User: The target is a HIT family protein from Pseudomonadota.

Its sequence: MFTLHPQLANDCAVVGDYPICRVLLNKQFSQFPWLILVPKRTALRDLTDMPEQDYLPVMEEVRAAHDGLRDLTGADKMNMGAIGNMVPQLHIHLIARFKDDACWPKPVWGNAEAIPYDADALVKMVETLRETLDVTLVSE

The starting nanobody, numbered sequentially: QVQLQESGGGLVQAGGSLRLSCVASGRTSNIVQWVWFRQAPGKERKFVAAIILFTIHYAESVKGRFTISRDNAKNTVHLQMNSLKPEDTAVYYCHSRVSGPIGGYWGKGTQVTVSS

The predicted pose of the binder on its target:
Amino acid sequence: MFTLHPQLANDCAVVGDYPICRVLLNKQFSQFPWLILVPKRTALRDLTDMPEQDYLPVMEEVRAAHDGLRDLTGADKMNMGAIGNMVPQLHIHLIARFKDDACWPKPVWGNAEAIPYDADALVKMVETLRETLDVTLVSE
Amino acid sequence: QVQLQESGGGLVQAGGSLRLSCVASGRTSNIVQWVWFRQAPGKERKFVAAIILFTIHYAESVKGRFTISRDNAKNTVHLQMNSLKPEDTAVYYCHSRVSGPIGGYWGKGTQVTVSS
Repeated sequence: MFTLHPQLANDCAVVGDYPICRVLLNKQFSQFPWLILVPKRTALRDLTDMPEQDYLPVMEEVRAAHDGLRDLTGADKMNMGAIGNMVPQLHIHLIARFKDDACWPKPVWGNAEAIPYDADALVKMVETLRETLDVTLVSE
Repeated sequence: QVQLQESGGGLVQAGGSLRLSCVASGRTSNIVQWVWFRQAPGKERKFVAAIILFTIHYAESVKGRFTISRDNAKNTVHLQMNSLKPEDTAVYYCHSRVSGPIGGYWGKGTQVTVSS
């Protein structure tokens, strides 16, 4: 049974689902539009823990979210990574970067303060992302 | 394909207020960000304020004094500048980013001069 790690659930809003990945919005850093994709599989820690049949479909979902976020935001560059030192459940970051953002050209980790979305902005952002990324809504 | 024109600059005494406007024309339906920058003589262009989709952000030096807003019906972004200081003296530039693979557009700038 797939269960989202508590820290991801706490720090993110659920945007929706692709067939394999759950798409999240990091709600703690509003200054960087920041998606997190989590393959809906049990016991995945690193990329190579994924079943072989999932590699290409997951990468297609990553590509779709990557391109959708880039186009939505007008980003100068996209950053992508999977780190997982604190939250070991496999999750893939996709972050829109701007040459005038708070910490360009450094990575965002360790170089920017959290500036959470306010409630109204979060609702609008999630609604816009749902349309842009063409995800399926998740039942509560 | 987007043209930006700033207005509202001028000379004002310290403690005063100005309201800058930036009007976009052309293919404006794709604008997803509005950003104000400023550039003092001999200095680098610096971030002032932005609307990024649904969020608003300010440089620390202007928080509480400046307010960014937009009027989507008129394709206009505003910067209300209160409690002005001589250090706010600069040319203020409007910048917009559009959705899609192509970046952004710059206005020509408007001079703001704050006398003590």

Advisor: Every structure and binding outcome here is a computational prediction, not a measurement.

User: What does Gln33Met do in the binder's CDR1?

Advisor: This candidate is predicted to bind far worse than the starting design, which remains the incumbent. Gln33 rests against the target's Phe98, and with methionine no reliable binding arrangement emerges. Methionine normally suits an aromatic neighbor, so the polar amide may matter in a way this contact does not reveal.

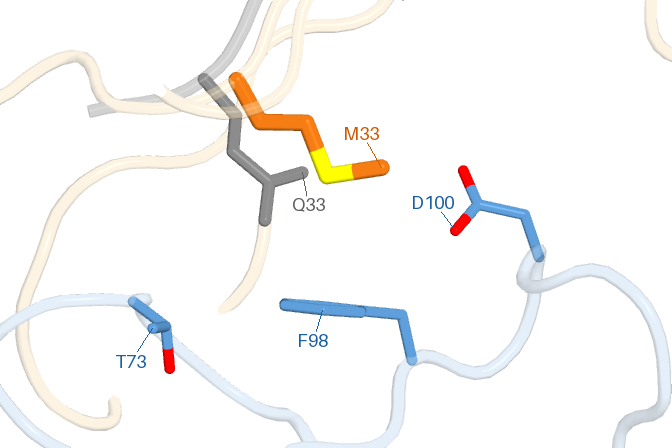
Gln33Met near target Thr73, Phe98 and Asp100, with the old side chain gray, the new one orange and target residues blue. These views use one predicted model apiece and draw its polar contacts as dashes; the text counts only contacts that most of the models share.

User: How about Leu53Phe in CDR2?

Advisor: It is predicted to bind better and becomes the incumbent. Leucine touches the target's Leu72 and Met125; phenylalanine keeps both and adds Thr73. The broader ring probably covers this largely hydrophobic helical patch more fully. The binder's Ser99 also gains contact with target Leu72, including a hydrogen bond to its backbone.

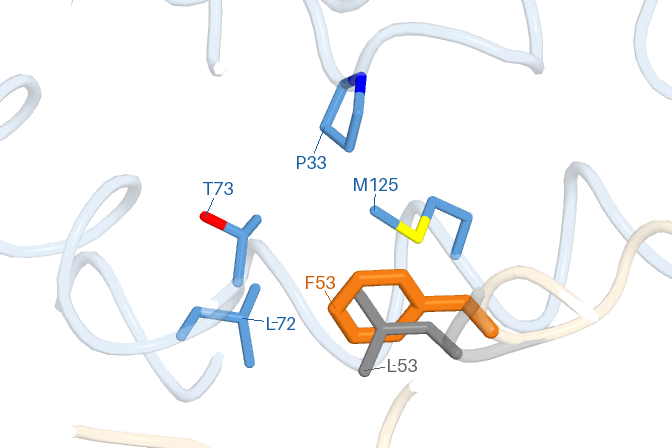
Leu53Phe with target Pro33, Leu72, Thr73 and Met125.

User: And Ser99Lys in CDR3?

Advisor: The candidate is predicted to bind far worse, so serine stays. Its contact and hydrogen bond with target Leu72 give way to a complex that cannot be modelled with confidence. A long, charged lysine is probably a poor substitute for a small residue so close to the target's backbone.

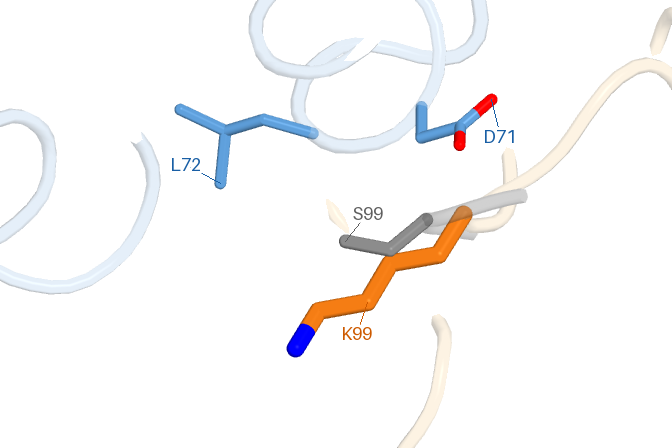
Ser99Lys beside target Asp71 and Leu72.

User: What happens with Val32Gln in CDR1?

Advisor: Predicted binding is about the same, and the incumbent stands. Valine lies against target Thr73, whereas glutamine only grazes Leu72. The binder's Gln33 gains a hydrogen bond to the Thr73 backbone, and its Gly103 backbone gains one to target Asp76. Meanwhile, binder Arg97 loses its hydrogen bond to the Gly74 backbone and its salt bridge to Asp76, and binder Ser99 loses its hydrogen bond to Leu72. The gains and losses appear to cancel.

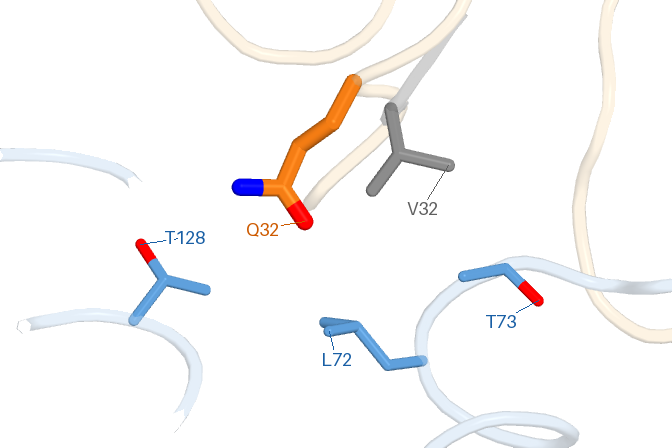
Val32Gln with target Leu72, Thr73 and Thr128.

User: What about Val32Ile at the same position?

Advisor: That one is predicted to bind far worse and is dropped. Valine's contact with target Thr73 is replaced by no dependable placement of the binder. Size alone cannot explain this, since glutamine is tolerated. Perhaps the branched isoleucine cannot turn aside as a flexible glutamine can.

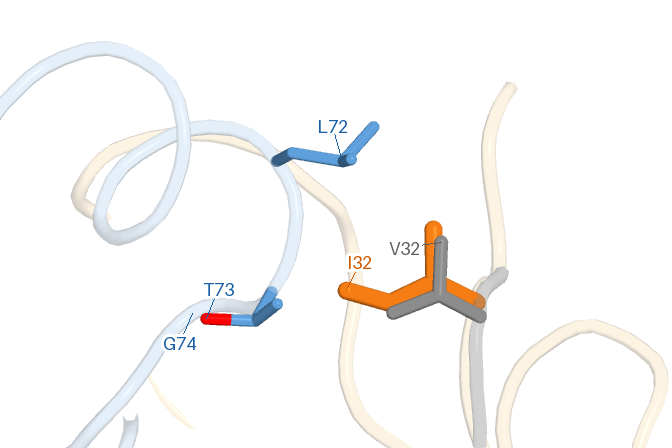
Val32Ile near target Leu72, Thr73 and Gly74.

User: How does Gly100Ser in CDR3 fare?

Advisor: It is predicted to bind far worse, leaving the incumbent in place. The binder's Gly100 makes a backbone-to-backbone hydrogen bond with target Asp71, while the serine candidate has no convincing bound structure. That bond may require a close approach or a loop shape that glycine allows most easily.

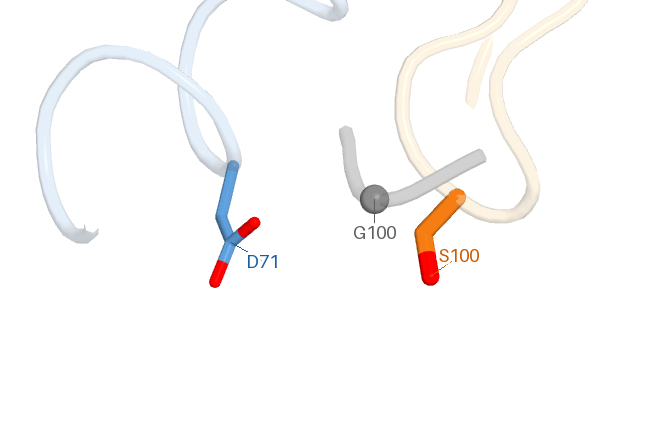
Gly100Ser next to target Asp71.

User: What follows from Phe54Val in CDR2?

Advisor: This candidate is predicted to bind far worse, and phenylalanine is retained. The ring lies along a target helix, against Ala121, Lys124 and Met125. With valine, the binder's position becomes uncertain. Although hydrophobic, valine is probably too short to span that surface.

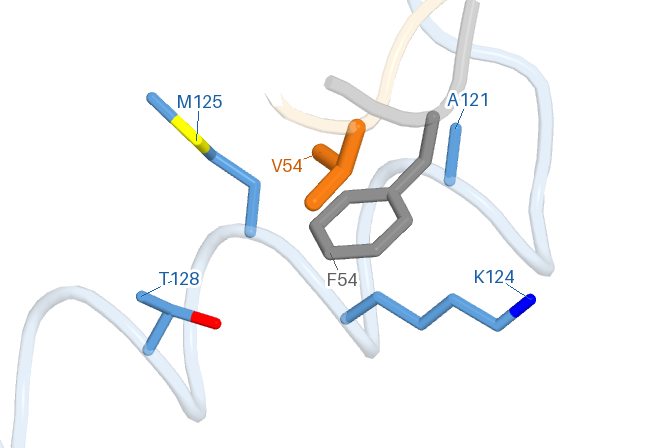
Phe54Val with target Ala121, Lys124, Met125 and Thr128.

User: Back in CDR3, what about Gly100Asn?

Advisor: It too is predicted to bind far worse and is set aside. No trustworthy complex remains to show glycine's backbone bond to target Asp71. Asparagine can adopt some of glycine's unusual backbone angles, so the side chain itself may be part of the difficulty.

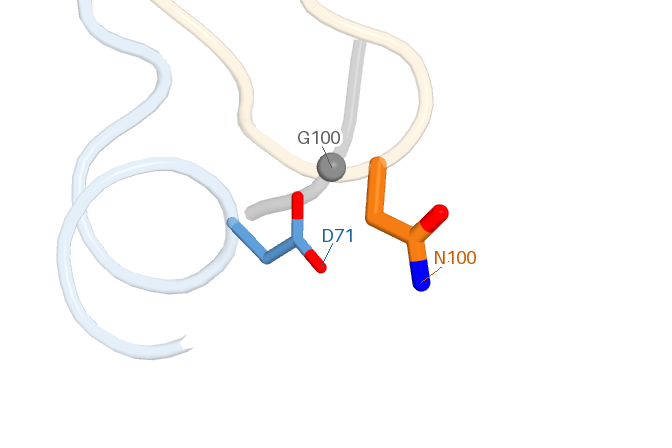
Gly100Asn beside target Asp71.

User: And Ile52Val in CDR2?

Advisor: The valine candidate is predicted to bind worse, so isoleucine stays. Both residues only brush the target's Ser30 and Gln31, and the contacts do not explain the difference.

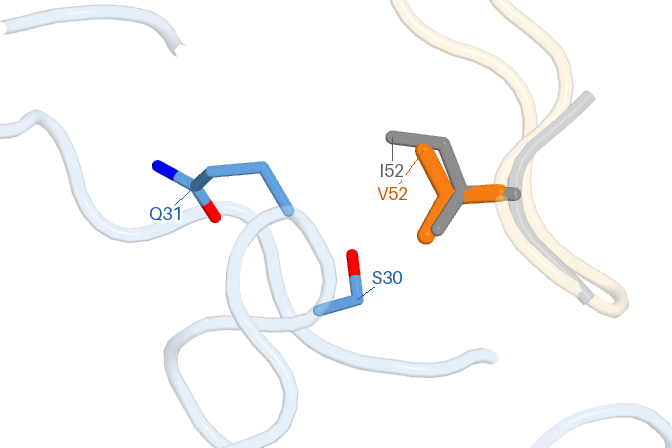
Ile52Val near target Ser30 and Gln31.

User: What does His57Gln do in that same loop?

Advisor: It is predicted to bind far worse, and the incumbent holds. Histidine nestles against the target's Ser30, Gln31 and Ile115, but glutamine yields no credible docked arrangement. Both can form hydrogen bonds, which suggests that the flat, rigid ring matters against these loop residues.

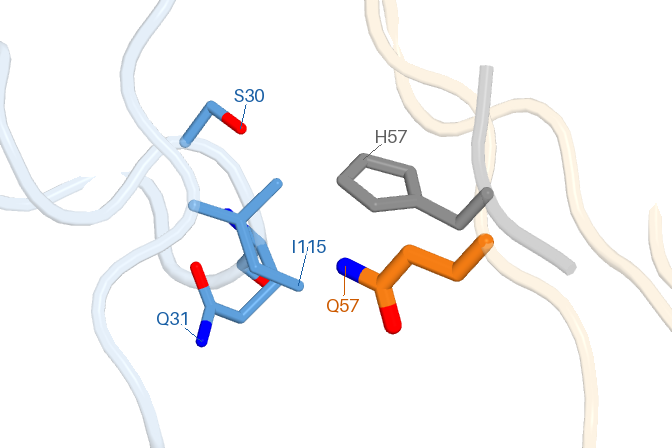
His57Gln with target Ser30, Gln31 and Ile115.

User: How about Arg97Phe in CDR3?

Advisor: This edit is predicted to make the nanobody bind far worse and is not kept. Arg97 forms salt bridges with target Asp76 and Asp100, hydrogen-bonds to the Gly74 backbone and leans on Phe98. The phenylalanine candidate cannot be placed reliably. Its ring could meet the target's Phe98, but it has neither the charge nor the hydrogen-bond donors that this acidic site seems to need.

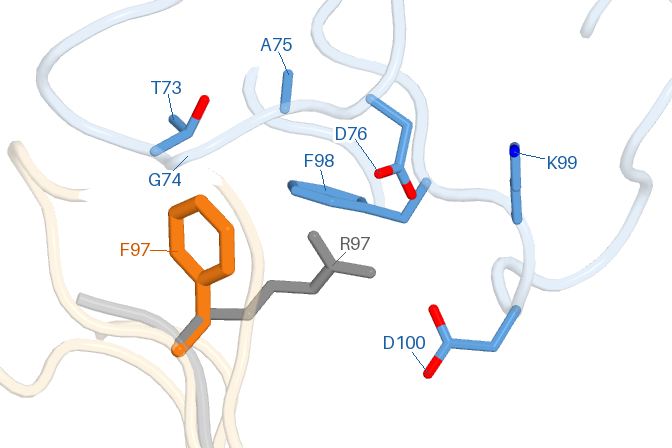
Arg97Phe, laid onto the earlier design's pose, with target Thr73, Gly74, Ala75, Asp76, Phe98, Lys99 and Asp100.

User: What comes of Thr55Ser in CDR2?

Advisor: The candidate is predicted to bind better and takes over as incumbent, carrying Leu53Phe with it. Threonine presses against target Ser30 and Tyr117, while serine only skims those two and Ala121. The binder's Phe53, however, now reaches target Pro33. Removing a methyl group may let the loop settle more favorably while keeping its hydroxyl.

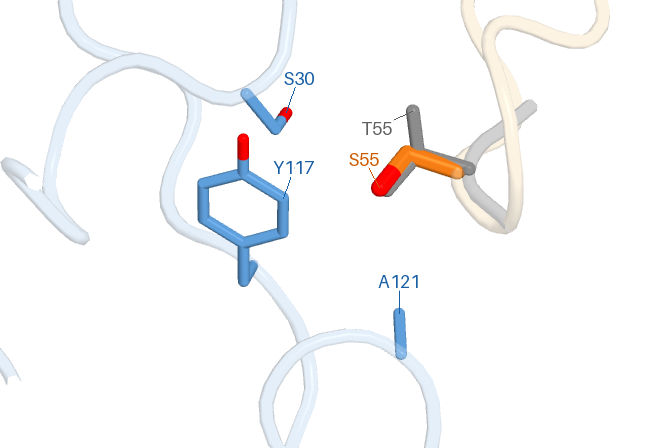
Thr55Ser with target Ser30, Tyr117 and Ala121.

User: And Val35Lys in CDR1?

Advisor: It is predicted to bind far better and is the new incumbent. Valine scarcely reaches the target's Asp100. Lysine lies against it, forms a salt bridge with its side chain and hydrogen-bonds to its backbone. Length and positive charge together probably suit this acidic loop. The binder's Gln33 also gains contact with target Phe98, as does its His95 with target Asp100.

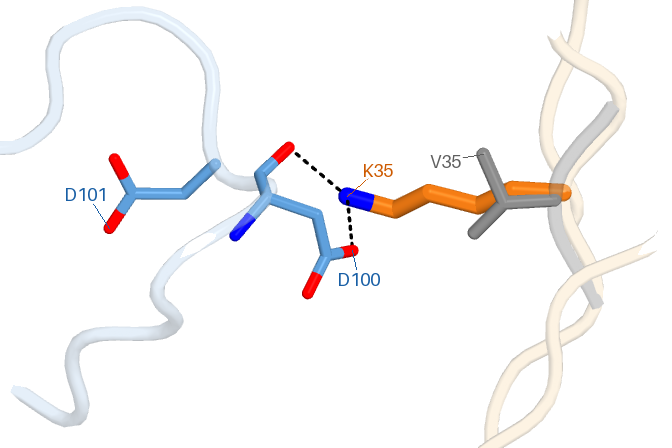
Val35Lys beside target Asp100 and Asp101.

User: What about Ile102Arg in CDR3?

Advisor: The two designs are predicted to bind about equally, so isoleucine remains. It touches target Asp76, whereas arginine makes no lasting contact with the target. A nearby acid evidently does not guarantee a salt bridge, and the isoleucine contact appears dispensable.

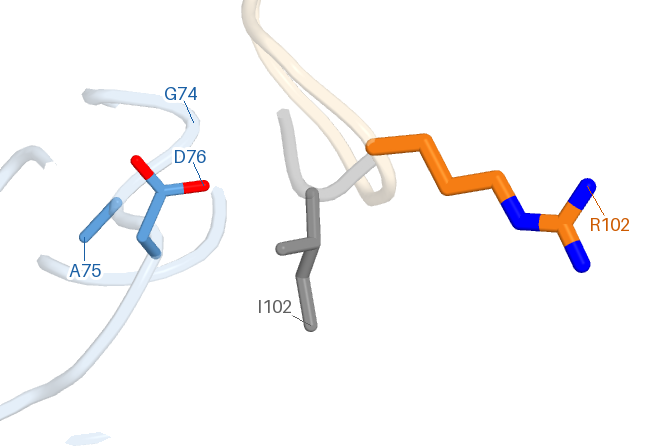
Ile102Arg near target Gly74, Ala75 and Asp76.

User: How does Phe54His in CDR2 compare?

Advisor: It is predicted to bind worse and is not carried forward. Histidine keeps the contacts with target Ala121 and Lys124 but loses Met125. Together with the valine result, this suggests that a ring preserves part of the fit, while a larger, nonpolar ring covers the helix best.

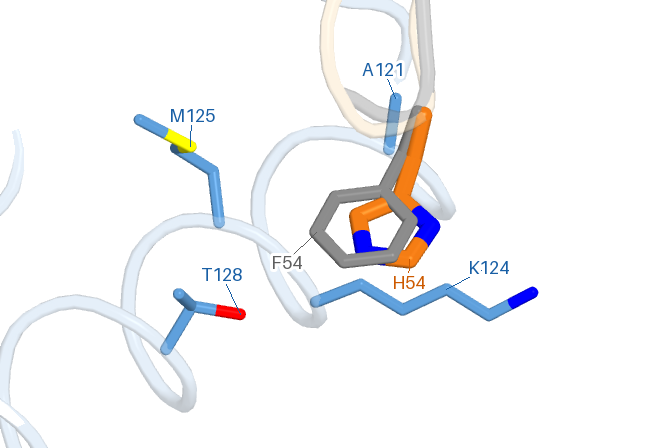
Phe54His with target Ala121, Lys124, Met125 and Thr128.

User: Next door, what does Ser55Gly do?

Advisor: This candidate is predicted to bind far worse, so serine stays. Its light contacts with target Ser30, Tyr117 and Ala121 disappear. The binder's His57 also loses a hydrogen bond to Ser30, although its His95 gains one to target Asp100. Threonine may be a little bulky here, but having no side chain may leave the loop too flexible.

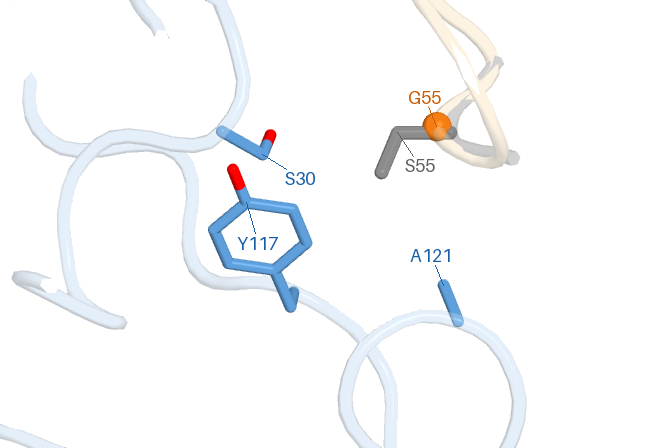
Ser55Gly near target Ser30, Tyr117 and Ala121.

User: What happens with Lys35Asn in CDR1?

Advisor: It is predicted to bind worse, and lysine is kept. Asparagine makes only glancing contact with target Asp100, without the salt bridge or backbone hydrogen bond. Binder Gln33, Phe53 and His95 also lose their contacts with target Phe98, Pro33 and Asp100, respectively. Like valine, asparagine is short and neutral, so polarity alone seems insufficient.

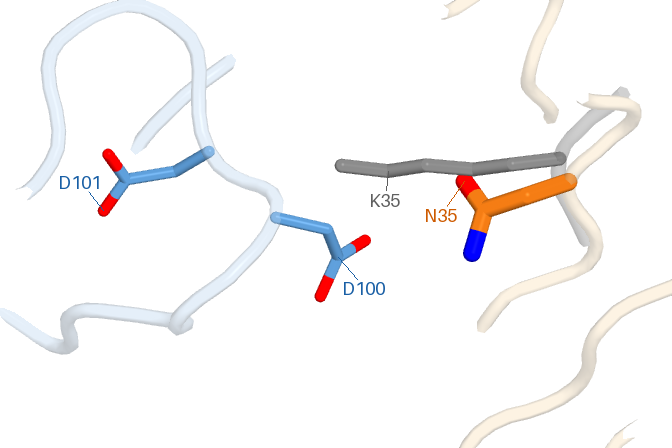
Lys35Asn with target Asp100 and Asp101.

User: And Gly100Asp in the binder's CDR3?

Advisor: The aspartate candidate is predicted to bind worse, leaving the incumbent unchanged. The backbone bond to target Asp71 goes, and the new residue finds no stable partner. Binder Ser99 loses its hold on target Leu72, and framework Phe37 parts from target Asp100, though binder Ile102 gains contact with Gly74. Repulsion from Asp71 may contribute, but neutral serine and asparagine also fare poorly, which points to a preference for glycine itself.

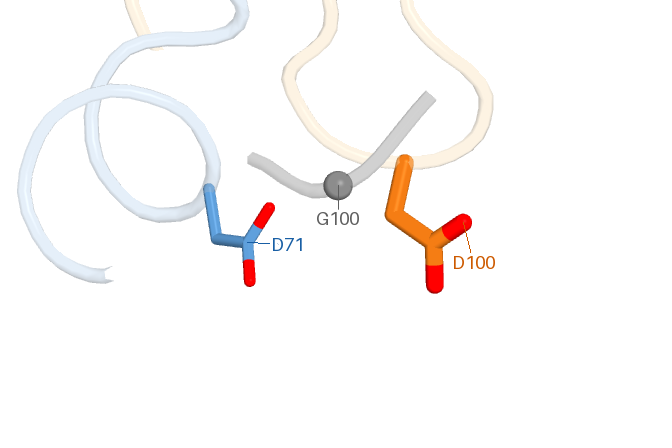
Gly100Asp beside target Asp71.

User: Which design is best overall?

Advisor: It is the incumbent carrying Val35Lys/Leu53Phe/Thr55Ser. It is predicted to bind far better than the starting nanobody, and its interface is modelled with confidence.

Its sequence: QVQLQESGGGLVQAGGSLRLSCVASGRTSNIVQWKWFRQAPGKERKFVAAIIFFSIHYAESVKGRFTISRDNAKNTVHLQMNSLKPEDTAVYYCHSRVSGPIGGYWGKGTQVTVSS

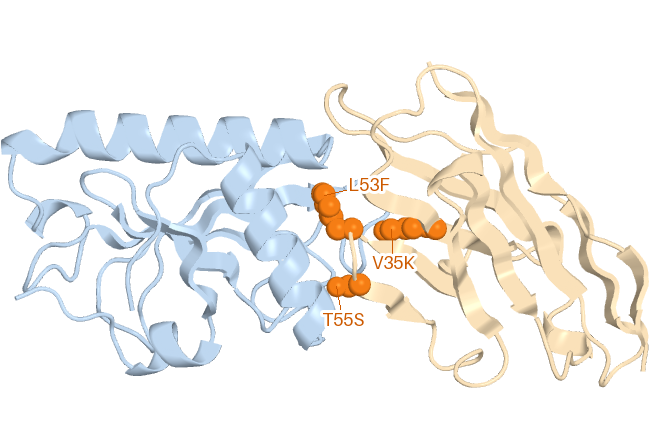
The final complex, with the target pale blue, the binder pale orange and side chains that differ from the start as orange spheres.

User: What does this target want from a binder?

Advisor: The predictions favor long, positive side chains at binder positions 35 and 97, with lysine engaging target Asp100 and arginine bridging Asp76 and Asp100. They also favor phenylalanines at binder positions 53 and 54, covering the helical surface around target Leu72, Ala121 and Met125.

Around these anchors, the preferred binder residues are Gln33 against target Phe98, His57 against Ser30, Gln31 and Ile115, and a small Ser55. Binder Ser99 and Gly100 supply hydrogen bonds to the backbone of target Leu72 and Asp71. Position 52 does better with isoleucine than valine, while 32 tolerates glutamine and 102 tolerates arginine, neither with a gain.

The predictions argue against short or neutral replacements for the two positive anchors, a smaller or more polar residue at 54, glycine at 55, lysine at 99 and any of the tested side chains at 100. Even modest swaps such as Val32Ile, Gln33Met and His57Gln are predicted to bind far worse.